The target is a bacterial acylphosphatase, with this sequence: MPCLHCIVEGRVQGVGFRYFAENQALALGLSGWVRNLRDGSVETEAEGPREALEQYLAALRRGPAFARVSALRETWSEAEGRLQGFRVERTL

The starting binder is a nanobody, numbered sequentially along its chain rather than by an antibody scheme: EVQLVESGGGLVQAGGSLRLSCAASGFTLSTYGAYWYRQAPGKEREWVAAINRDGGTNYADSVKGRFTISRDNSKNTVYLQMNSLKPEDTAVYYCNVEGDARLGNGDDYWGQGTQVTVSS

The two are predicted to dock like this:
């Protein structure tokens, strides 16, 4: 089962990006988390079927209406199966 | 220091209304996105409503048409007007603000919560 890790850059904090990502992930049945980073980016990790993760990735590239995504770095790996549910995590 | 203080919770009968307030001190609220969350006993905390810096609003499906988030920047306060309350709305309601690290205010802040109880 694949795992997707993303760093999202741009106008992505203070614009509801994390709740947008959470809503998308839950609708797609994904497990994982999303959080703000102190450098102004958003970090997320999700596990699930490849097709659902591709849809999640597409949603992240669009962002919510008030966001402007300038860059997205994606990394694919194998899931360890440790993530349950999808959560907004604390800023790091 | 930075604080968020929720108020306005209480006991109300189904169909009733409450207005929650979240007063911010130690920072200027107008430059932040603000959020209401709630947590019922034995459940995960869930998002309820959001208001961005520009006044745009979004709501969870379970509260759309019944709840209204607003803010008064002159009072440094965010509100949640809750109408047509149901027993399922019973929870501790938390106020949250989202910082933007590039603006030098990168931490989230949470209030301690206010109890809302809706009786049938």
């Amino acid at each position: 089962m694949p795992c997707l890790h993303c760093i999202v850059e741009g106008r992505v904090q203070g614009v509801g990006f994390r709740y947008f990502a959470e809503n998308q992930a839950l609708a797609l049945g994904l497990s994982g988390w999303v959080r703000n980073l102190r450098d102004g980016s958003v970090e997320t990790e999700a596990e699930g079927p490849r097709e659902a993760l591709e849809q999640y990735l597409a949603a992240l590239r669009r962002g919510p209406a008030f966001a402007r995504v300038s860059a997205l770095r994606e990394t694919w790996s194998e899931a360890e199966g440790r993530l349950q549910g999808f959560r907004v995590e604390r800023t790091l | 220091e930075v604080q968020l203080v929720e108020s306005g919770g209480g006991l109300v009968q189904a169909g009733g209304s409450l207005r929650l307030s979240c007063a911010a001190s130690g920072f200027t609220l107008s430059t932040y996105g603000a959020y209401w969350y709630r947590q019922a006993p034995g459940k995960e905390r869930e998002w309820v409503a959001a208001i961005n810096r520009d006044g745009g609003t979004n709501y969870a499906d379970s509260v759309k048409g019944r709840f209204t988030i607003s803010r008064d920047n002159s009072k440094n306060t965010v509100y949640l007007q809750m109408n047509s309350l149901k027993p399922e709305d019973t929870a501790v309601y938390y106020c949250n603000v989202e910082g933007d690290a590039r603006l030098g205010n990168g931490d989230d802040y949470w209030g301690q919560g206010t109890q809302v109880t809706v009786s049938s």

All structures and binding changes described here are computed predictions, not laboratory measurements.

What does R53W/R102Y/D108W do to the starting nanobody, our first parent? In CDR2, R53 sits near the like-charged target R11, while in CDR3, R102 packs against target G40 and D108 forms a salt bridge with target R18. Predicted binding is reduced, and the parent stays. The model cannot place the variant reliably. Losing the salt bridge may contribute, but this step cannot separate the effects of the three aromatic replacements.

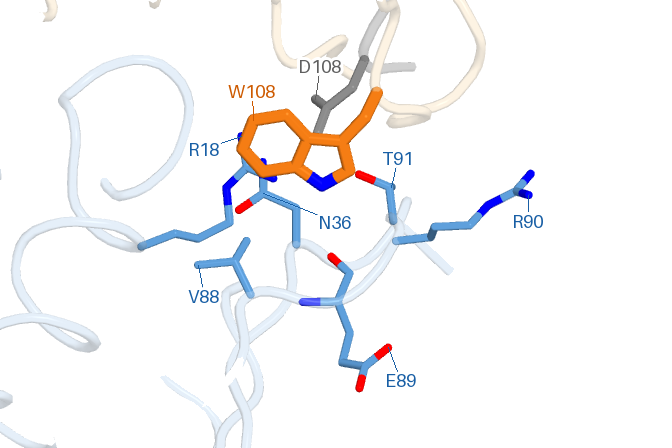
D108W laid onto the parent's pose near target R18, N36 and T91, with the old side chain gray, the new one orange and target residues blue. In every panel, a dashed line is a polar contact in that particular model; only those that persist from model to model count as bonds in the text.

How does E98Y fare? This CDR3 glutamate packs against target G14 and R18, forms a salt bridge with R18, and hydrogen bonds to the target's G14 backbone and N36. The variant is predicted to bind worse and is set aside. No dependable pose emerges. Tyrosine is probably too bulky and rigid for a spot that suits a slender polar side chain.

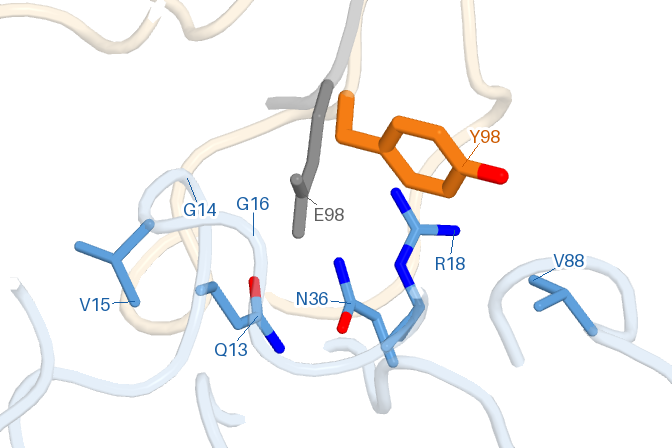
E98Y laid onto the parent's pose beside target G14, G16, R18 and N36.

What happens with D108E, which lengthens the acid paired with R18 on the target's helix? Predicted binding is improved, and this variant becomes the parent. E108 keeps the salt bridge, and binder R53 gains a hydrogen bond to the backbone of target Q13. The extra methylene may let the charges meet with less strain.

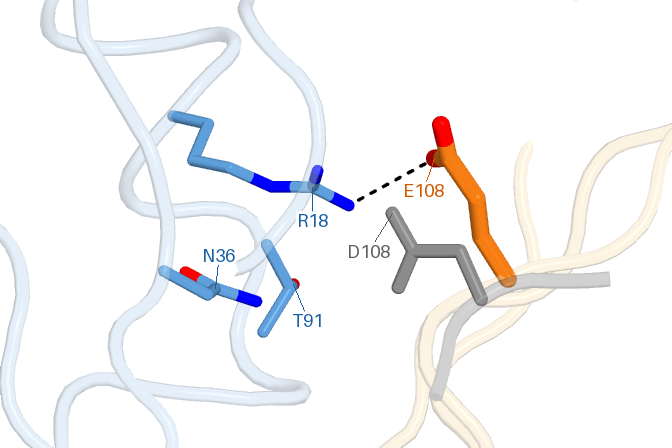
D108E with target R18, N36 and T91.

What is the effect of N58D/E98Q? N58 in CDR2 has no lasting contact with the target, whereas E98 engages target G14, R18 and N36. The pair is favored by the calculation and carried forward. D58 packs against target F66. Q98 gives up the R18 and N36 interactions, packs against target G14 and Y19, and hydrogen bonds to the G16 backbone instead of that of G14. Binder Y35 adds hydrogen bonds to the target's G14 and V15 backbone and packs against V15, while binder R53 and R102 lose their bonds to the backbone of target Q13 and G10. A closer fit to the G14 to G16 loop may outweigh these losses, though neither mutation can be credited alone.

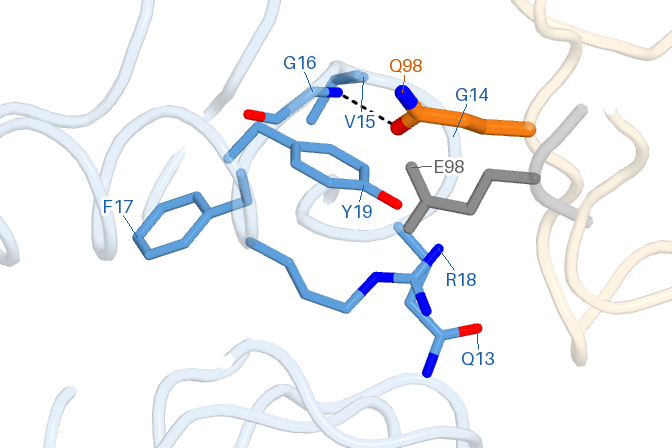
E98Q beside target G14, G16, R18 and Y19.

How does the complex respond to N52L/G99S? N52 in CDR2 rests against target F66, and G99 in CDR3 makes a backbone-to-backbone hydrogen bond with target G14. Predicted binding is much weaker, so the parent is kept. With no reliable placement for the variant, the contacts cannot say which mutation is responsible, or whether it is the combination.

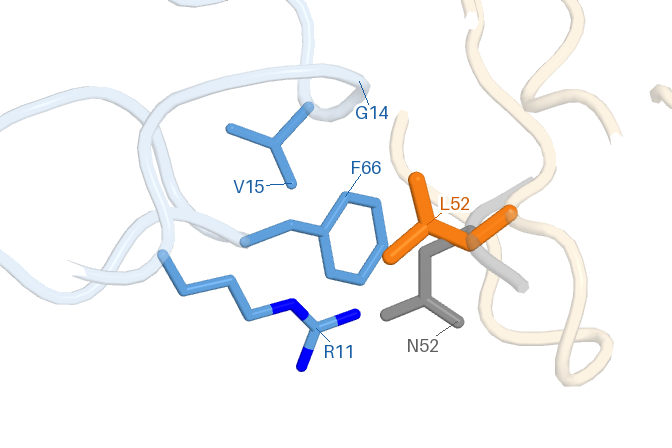
N52L near target R11, V15 and F66.

What about G33T/Y35S in CDR1? G33 only grazes target G14, while Y35 packs against target V15 and G16 and hydrogen bonds to the backbone from G14 to G16. The calculation strongly disfavors the pair, and it is dropped. The docking becomes uncertain. Serine keeps a hydroxyl but lacks tyrosine's reach and ring, which probably leaves the loop uncovered, although the branched threonine could also interfere.

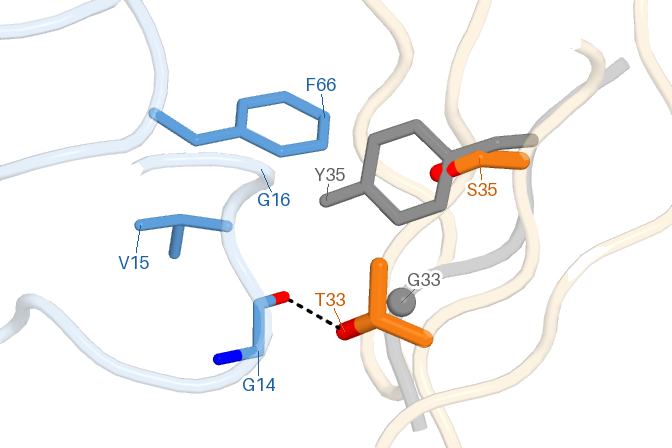
G33T/Y35S with target G14, V15, G16 and F66.

What does Y35W do at the same position, where tyrosine packs on and hydrogen bonds to that target loop? The variant is predicted to bind more tightly and becomes the parent. W35 loses the hydrogen bonds but packs across target G14, V15 and G16. Elsewhere, binder R53 now packs against target R11, and binder W110 loses its packing on target Y19. Glycines leave the backbone exposed, so a broad, flat ring can lie close to it, and that coverage seems to be worth more than the hydroxyl.

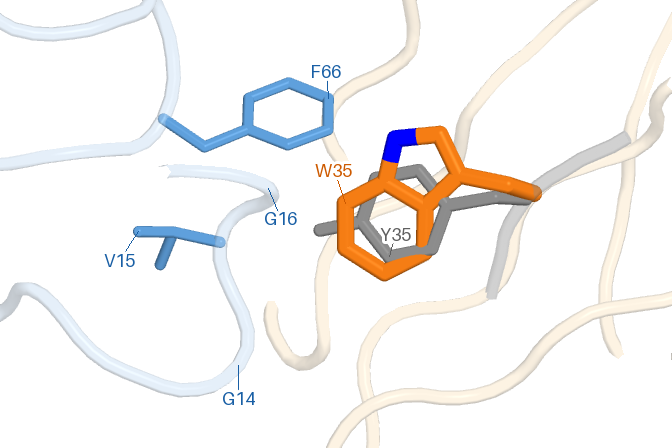
Y35W against target G14, V15, G16 and F66.

Where does N52G/G99F/D100N lead? N52 touches target F66, G99 bonds through its backbone to target G14, and D100 in CDR3 packs against target Q13. Predicted binding is sharply reduced, and the parent stands. The model finds no convincing arrangement. Removing the side chain at 52 or crowding the loop with phenylalanine could each be costly, but none of the mutations is isolated.

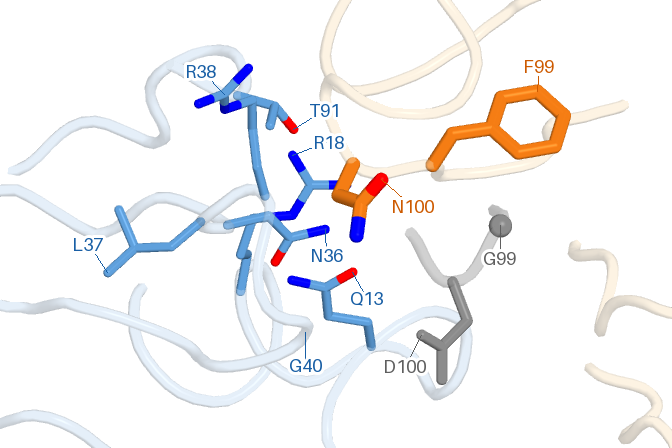
G99F/D100N laid onto the parent's pose near target Q13, R18, N36 and R38.

And what of N52L/T57Y/G99N? N52 and G99 still contact target F66 and G14 respectively, and T57 in CDR2 just brushes F66. Predicted binding is stronger, and all three mutations are carried forward. L52 packs against F66, a natural partner for leucine, and Y57 only skims it. N99 loses the backbone bond and lightly touches target Q13 and G14. Binder R53 and D54 leave target R11, giving up a repulsion and a salt bridge, while framework residues reach the target's helix: Y37 and R45 pack on Y19, and E44 on L26. The gain may come from this shift of the whole nanobody. N52L was also in the disfavored N52L/G99S, so its effect cannot be judged apart from its companions.

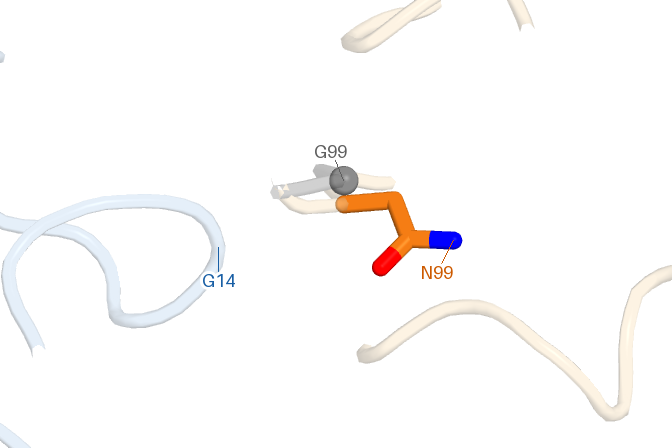
G99N beside target G14.

What follows from N105P, at a CDR3 position with no persistent target contact? The variant is predicted to bind far worse and is discarded. It has no well-defined pose, and no direct contact explains the loss. Proline restricts the backbone, so it may disturb the loop shape that positions its neighbors.

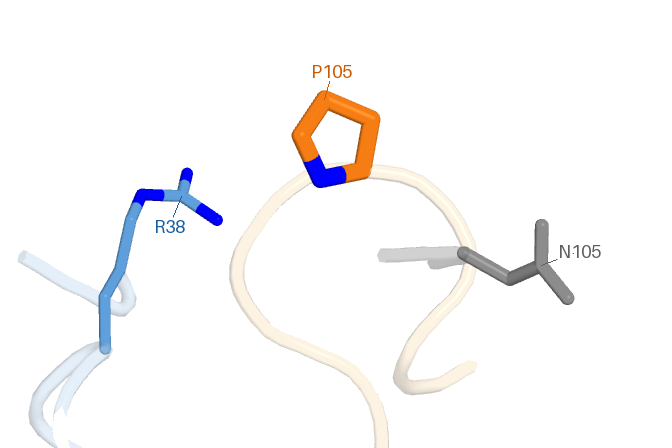
N105P laid onto the parent's pose near target R38.

How does N96W turn out, at the base of CDR3, where the asparagine likewise makes no regular contact with the target? Predicted binding is greatly reduced, leaving the parent in place. The complex is no longer modelled with confidence. A residue that does not touch the target need not have room around it, and tryptophan may crowd the interface or the nanobody's own side chains.

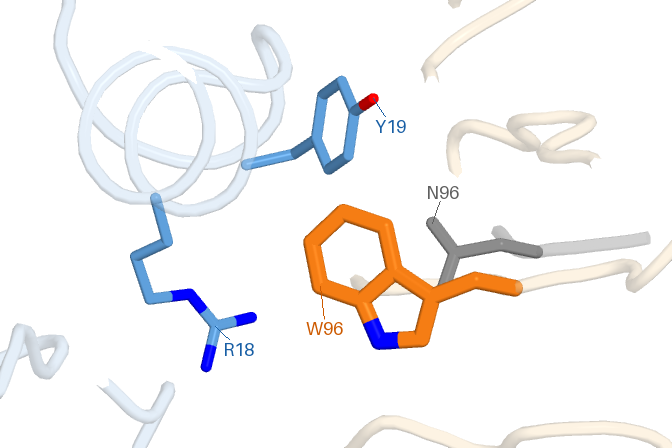
N96W near target R18 and Y19.

What is the result of E108W? By now E108 both hydrogen bonds to and packs against target Y19, in addition to its salt bridge with target R18. The mutation is heavily disfavored by the calculation and is not kept. No trustworthy pose remains. Tryptophan cannot replace the charge pairing, which probably matters here and may also have mattered when D108W appeared in the first step.

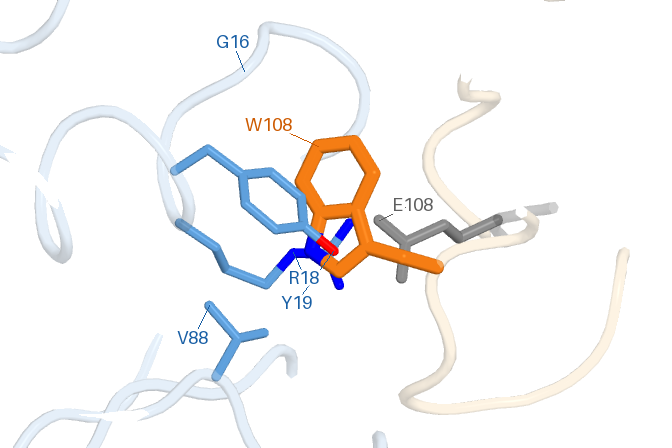
E108W laid onto the parent's pose beside target R18 and Y19.

What does A50Y/D107G bring? A50 in CDR2 makes only glancing contact with target F66, and D107 in CDR3 hydrogen bonds to target N36 and T91. The variant is predicted to bind much more weakly, so the parent stays. Its position on the target is unresolved. Glycine removes the side chain that makes those bonds, and tyrosine may not fit beside F66; either could account for the result.

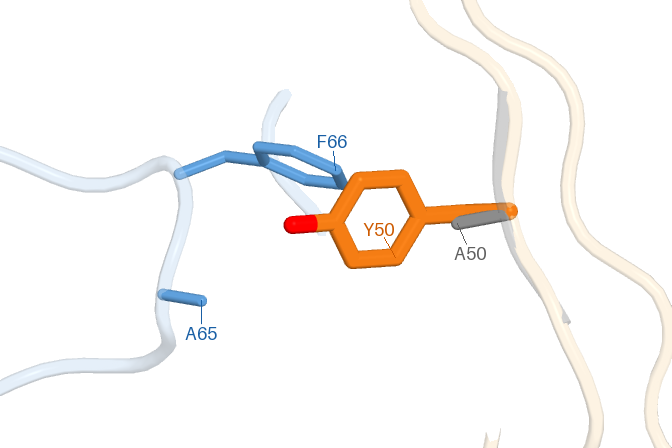
A50Y laid onto the parent's pose near target A65 and F66.

How does Q98V/D100V compare with the parent? Q98 packs against target G14 and Y19 and hydrogen bonds to the G16 backbone, while D100 lies against target Q13. Predicted binding is far weaker, and the pair is dropped. The model settles on no clear pose. Short, branched valine cannot make glutamine's hydrogen bond and may suit the polar Q13 poorly, but the two effects are not separated.

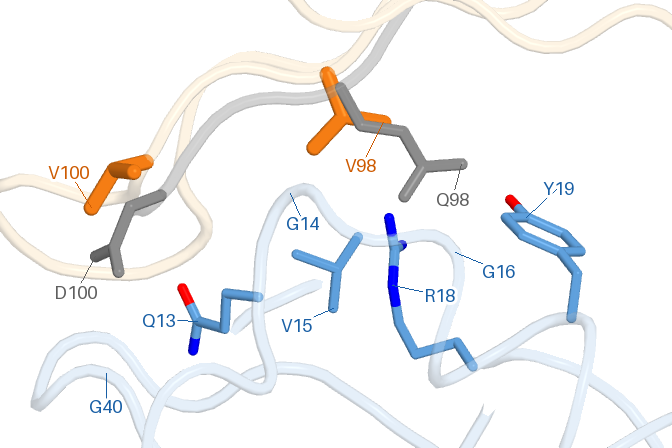
Q98V/D100V laid onto the parent's pose with target Q13, G14, G16 and Y19.

What happens with A101F, at a CDR3 residue whose backbone hydrogen bonds to target Q13? Predicted binding is markedly reduced, and the parent is retained. F101 keeps that bond and packs against target Q13, N36, L37, R38 and T91. However, binder D107 loses its hydrogen bonds to N36 and T91, and binder Q98 stops packing against target G14. The ring appears to displace more valuable interactions, so added contact need not mean a better design.

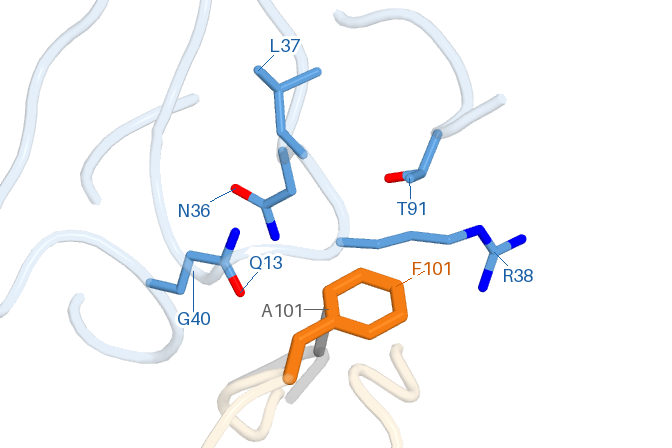
A101F among target Q13, N36, L37, R38 and T91.

What is the effect of W35Y/Q98E, which restores two starting residues? W35 covers target G14 to G16, and Q98 contacts target G14, G16 and Y19. The variant is predicted to bind much worse and is set aside. It cannot be docked with confidence, even though Y35 and E98 both made clear contacts in the starting complex. The intervening mutations have probably shifted the interface toward a geometry that suits the newer pair.

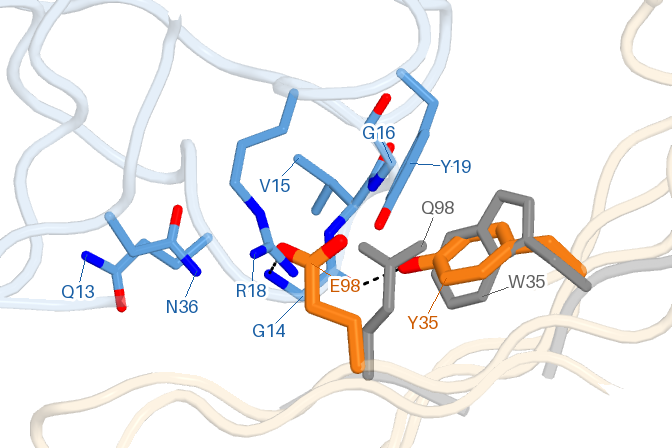
W35Y/Q98E beside target G14, V15, G16, R18 and Y19.

What does L52F/Y57P do in CDR2, where L52 packs against target F66 and Y57 barely reaches it? The calculation disfavors it by a wide margin, and the parent stays. F52 packs against target V15 as well as F66, while P57 has no stable target contact. These contacts do not explain so large a drop. Proline may distort CDR2, or the larger ring may alter how the nanobody sits.

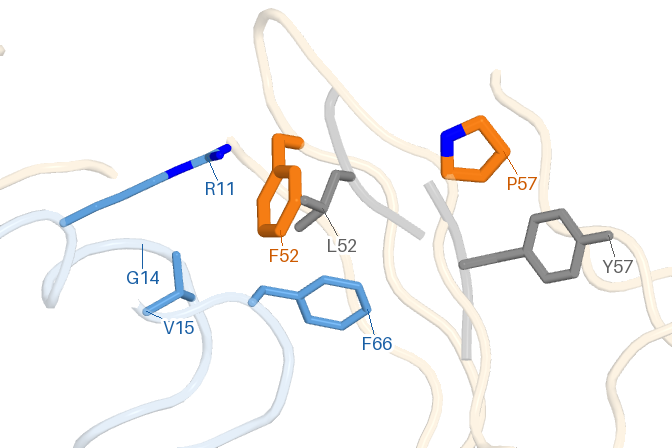
L52F/Y57P near target V15 and F66.

How does D100Y fare, replacing the aspartate that packs against target Q13? Predicted binding is much weaker, and the mutation is not adopted. The modelled pose becomes unreliable. Because this mutation stands alone, it shows that position 100 is sensitive. Tyrosine may be too large, or the aspartate may help hold CDR3 in shape.

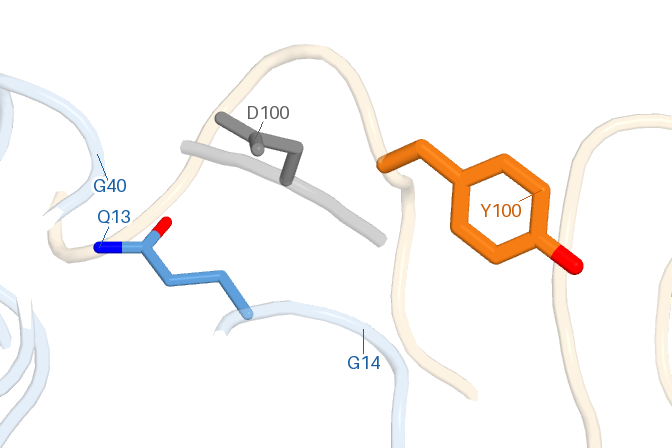
D100Y laid onto the parent's pose near target Q13, G14 and G40.

What comes of G33S/G106H, at CDR1 and CDR3 glycines that make no consistent target contact in this parent? Predicted binding is improved, and both mutations are kept. S33 hydrogen bonds to the backbone of target G14, while H106 still has no steady partner on the target. Binder W35 trades its packing on G14 for packing on target F66. The small hydroxyl beside exposed backbone is a plausible source of the gain, but histidine could contribute by shaping CDR3.

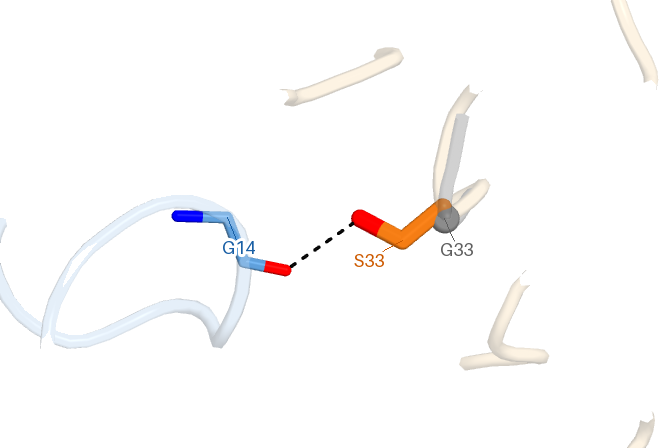
G33S beside target G14.

The best design overall carries G33S/Y35W/N52L/T57Y/N58D/E98Q/G99N/G106H/D108E. It has a confidently modelled interface and is predicted to bind far better than the starting nanobody.

Its sequence is: EVQLVESGGGLVQAGGSLRLSCAASGFTLSTYSAWWYRQAPGKEREWVAAILRDGGYDYADSVKGRFTISRDNSKNTVYLQMNSLKPEDTAVYYCNVQNDARLGNHDEYWGQGTQVTVSS

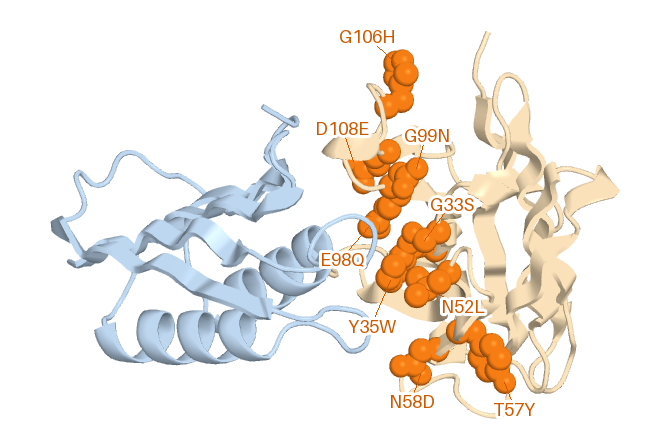
The final complex, with the target pale blue, the binder pale orange and the side chains that differ from the start shown as orange spheres.

Against this target, the predictions favor close coverage of its G14 to G16 loop: a broad aromatic ring at binder position 35, with serine at 33 and glutamine at 98 hydrogen bonding to the exposed backbone. Target F66 is met by binder W35, L52 and D58. On the target's helix, R18 calls for an acid at binder position 108, preferably glutamate, which also engages Y19. The nanobody's framework extends this patch, with Y37, R45 and W110 against target Y19, R45 forming a salt bridge with target E22, and E44 against target L26.

Along the rest of CDR3, the predictions favor keeping D100 and the small A101 beside target Q13, and D107 bonded to target N36 and T91, with R102 resting on target D39 and G40. They disfavor the bulky aromatics tried at binder positions 96, 98, 100, 101 and 108, and proline at 105, even where the original residue touches nothing on the target or the new ring adds contacts.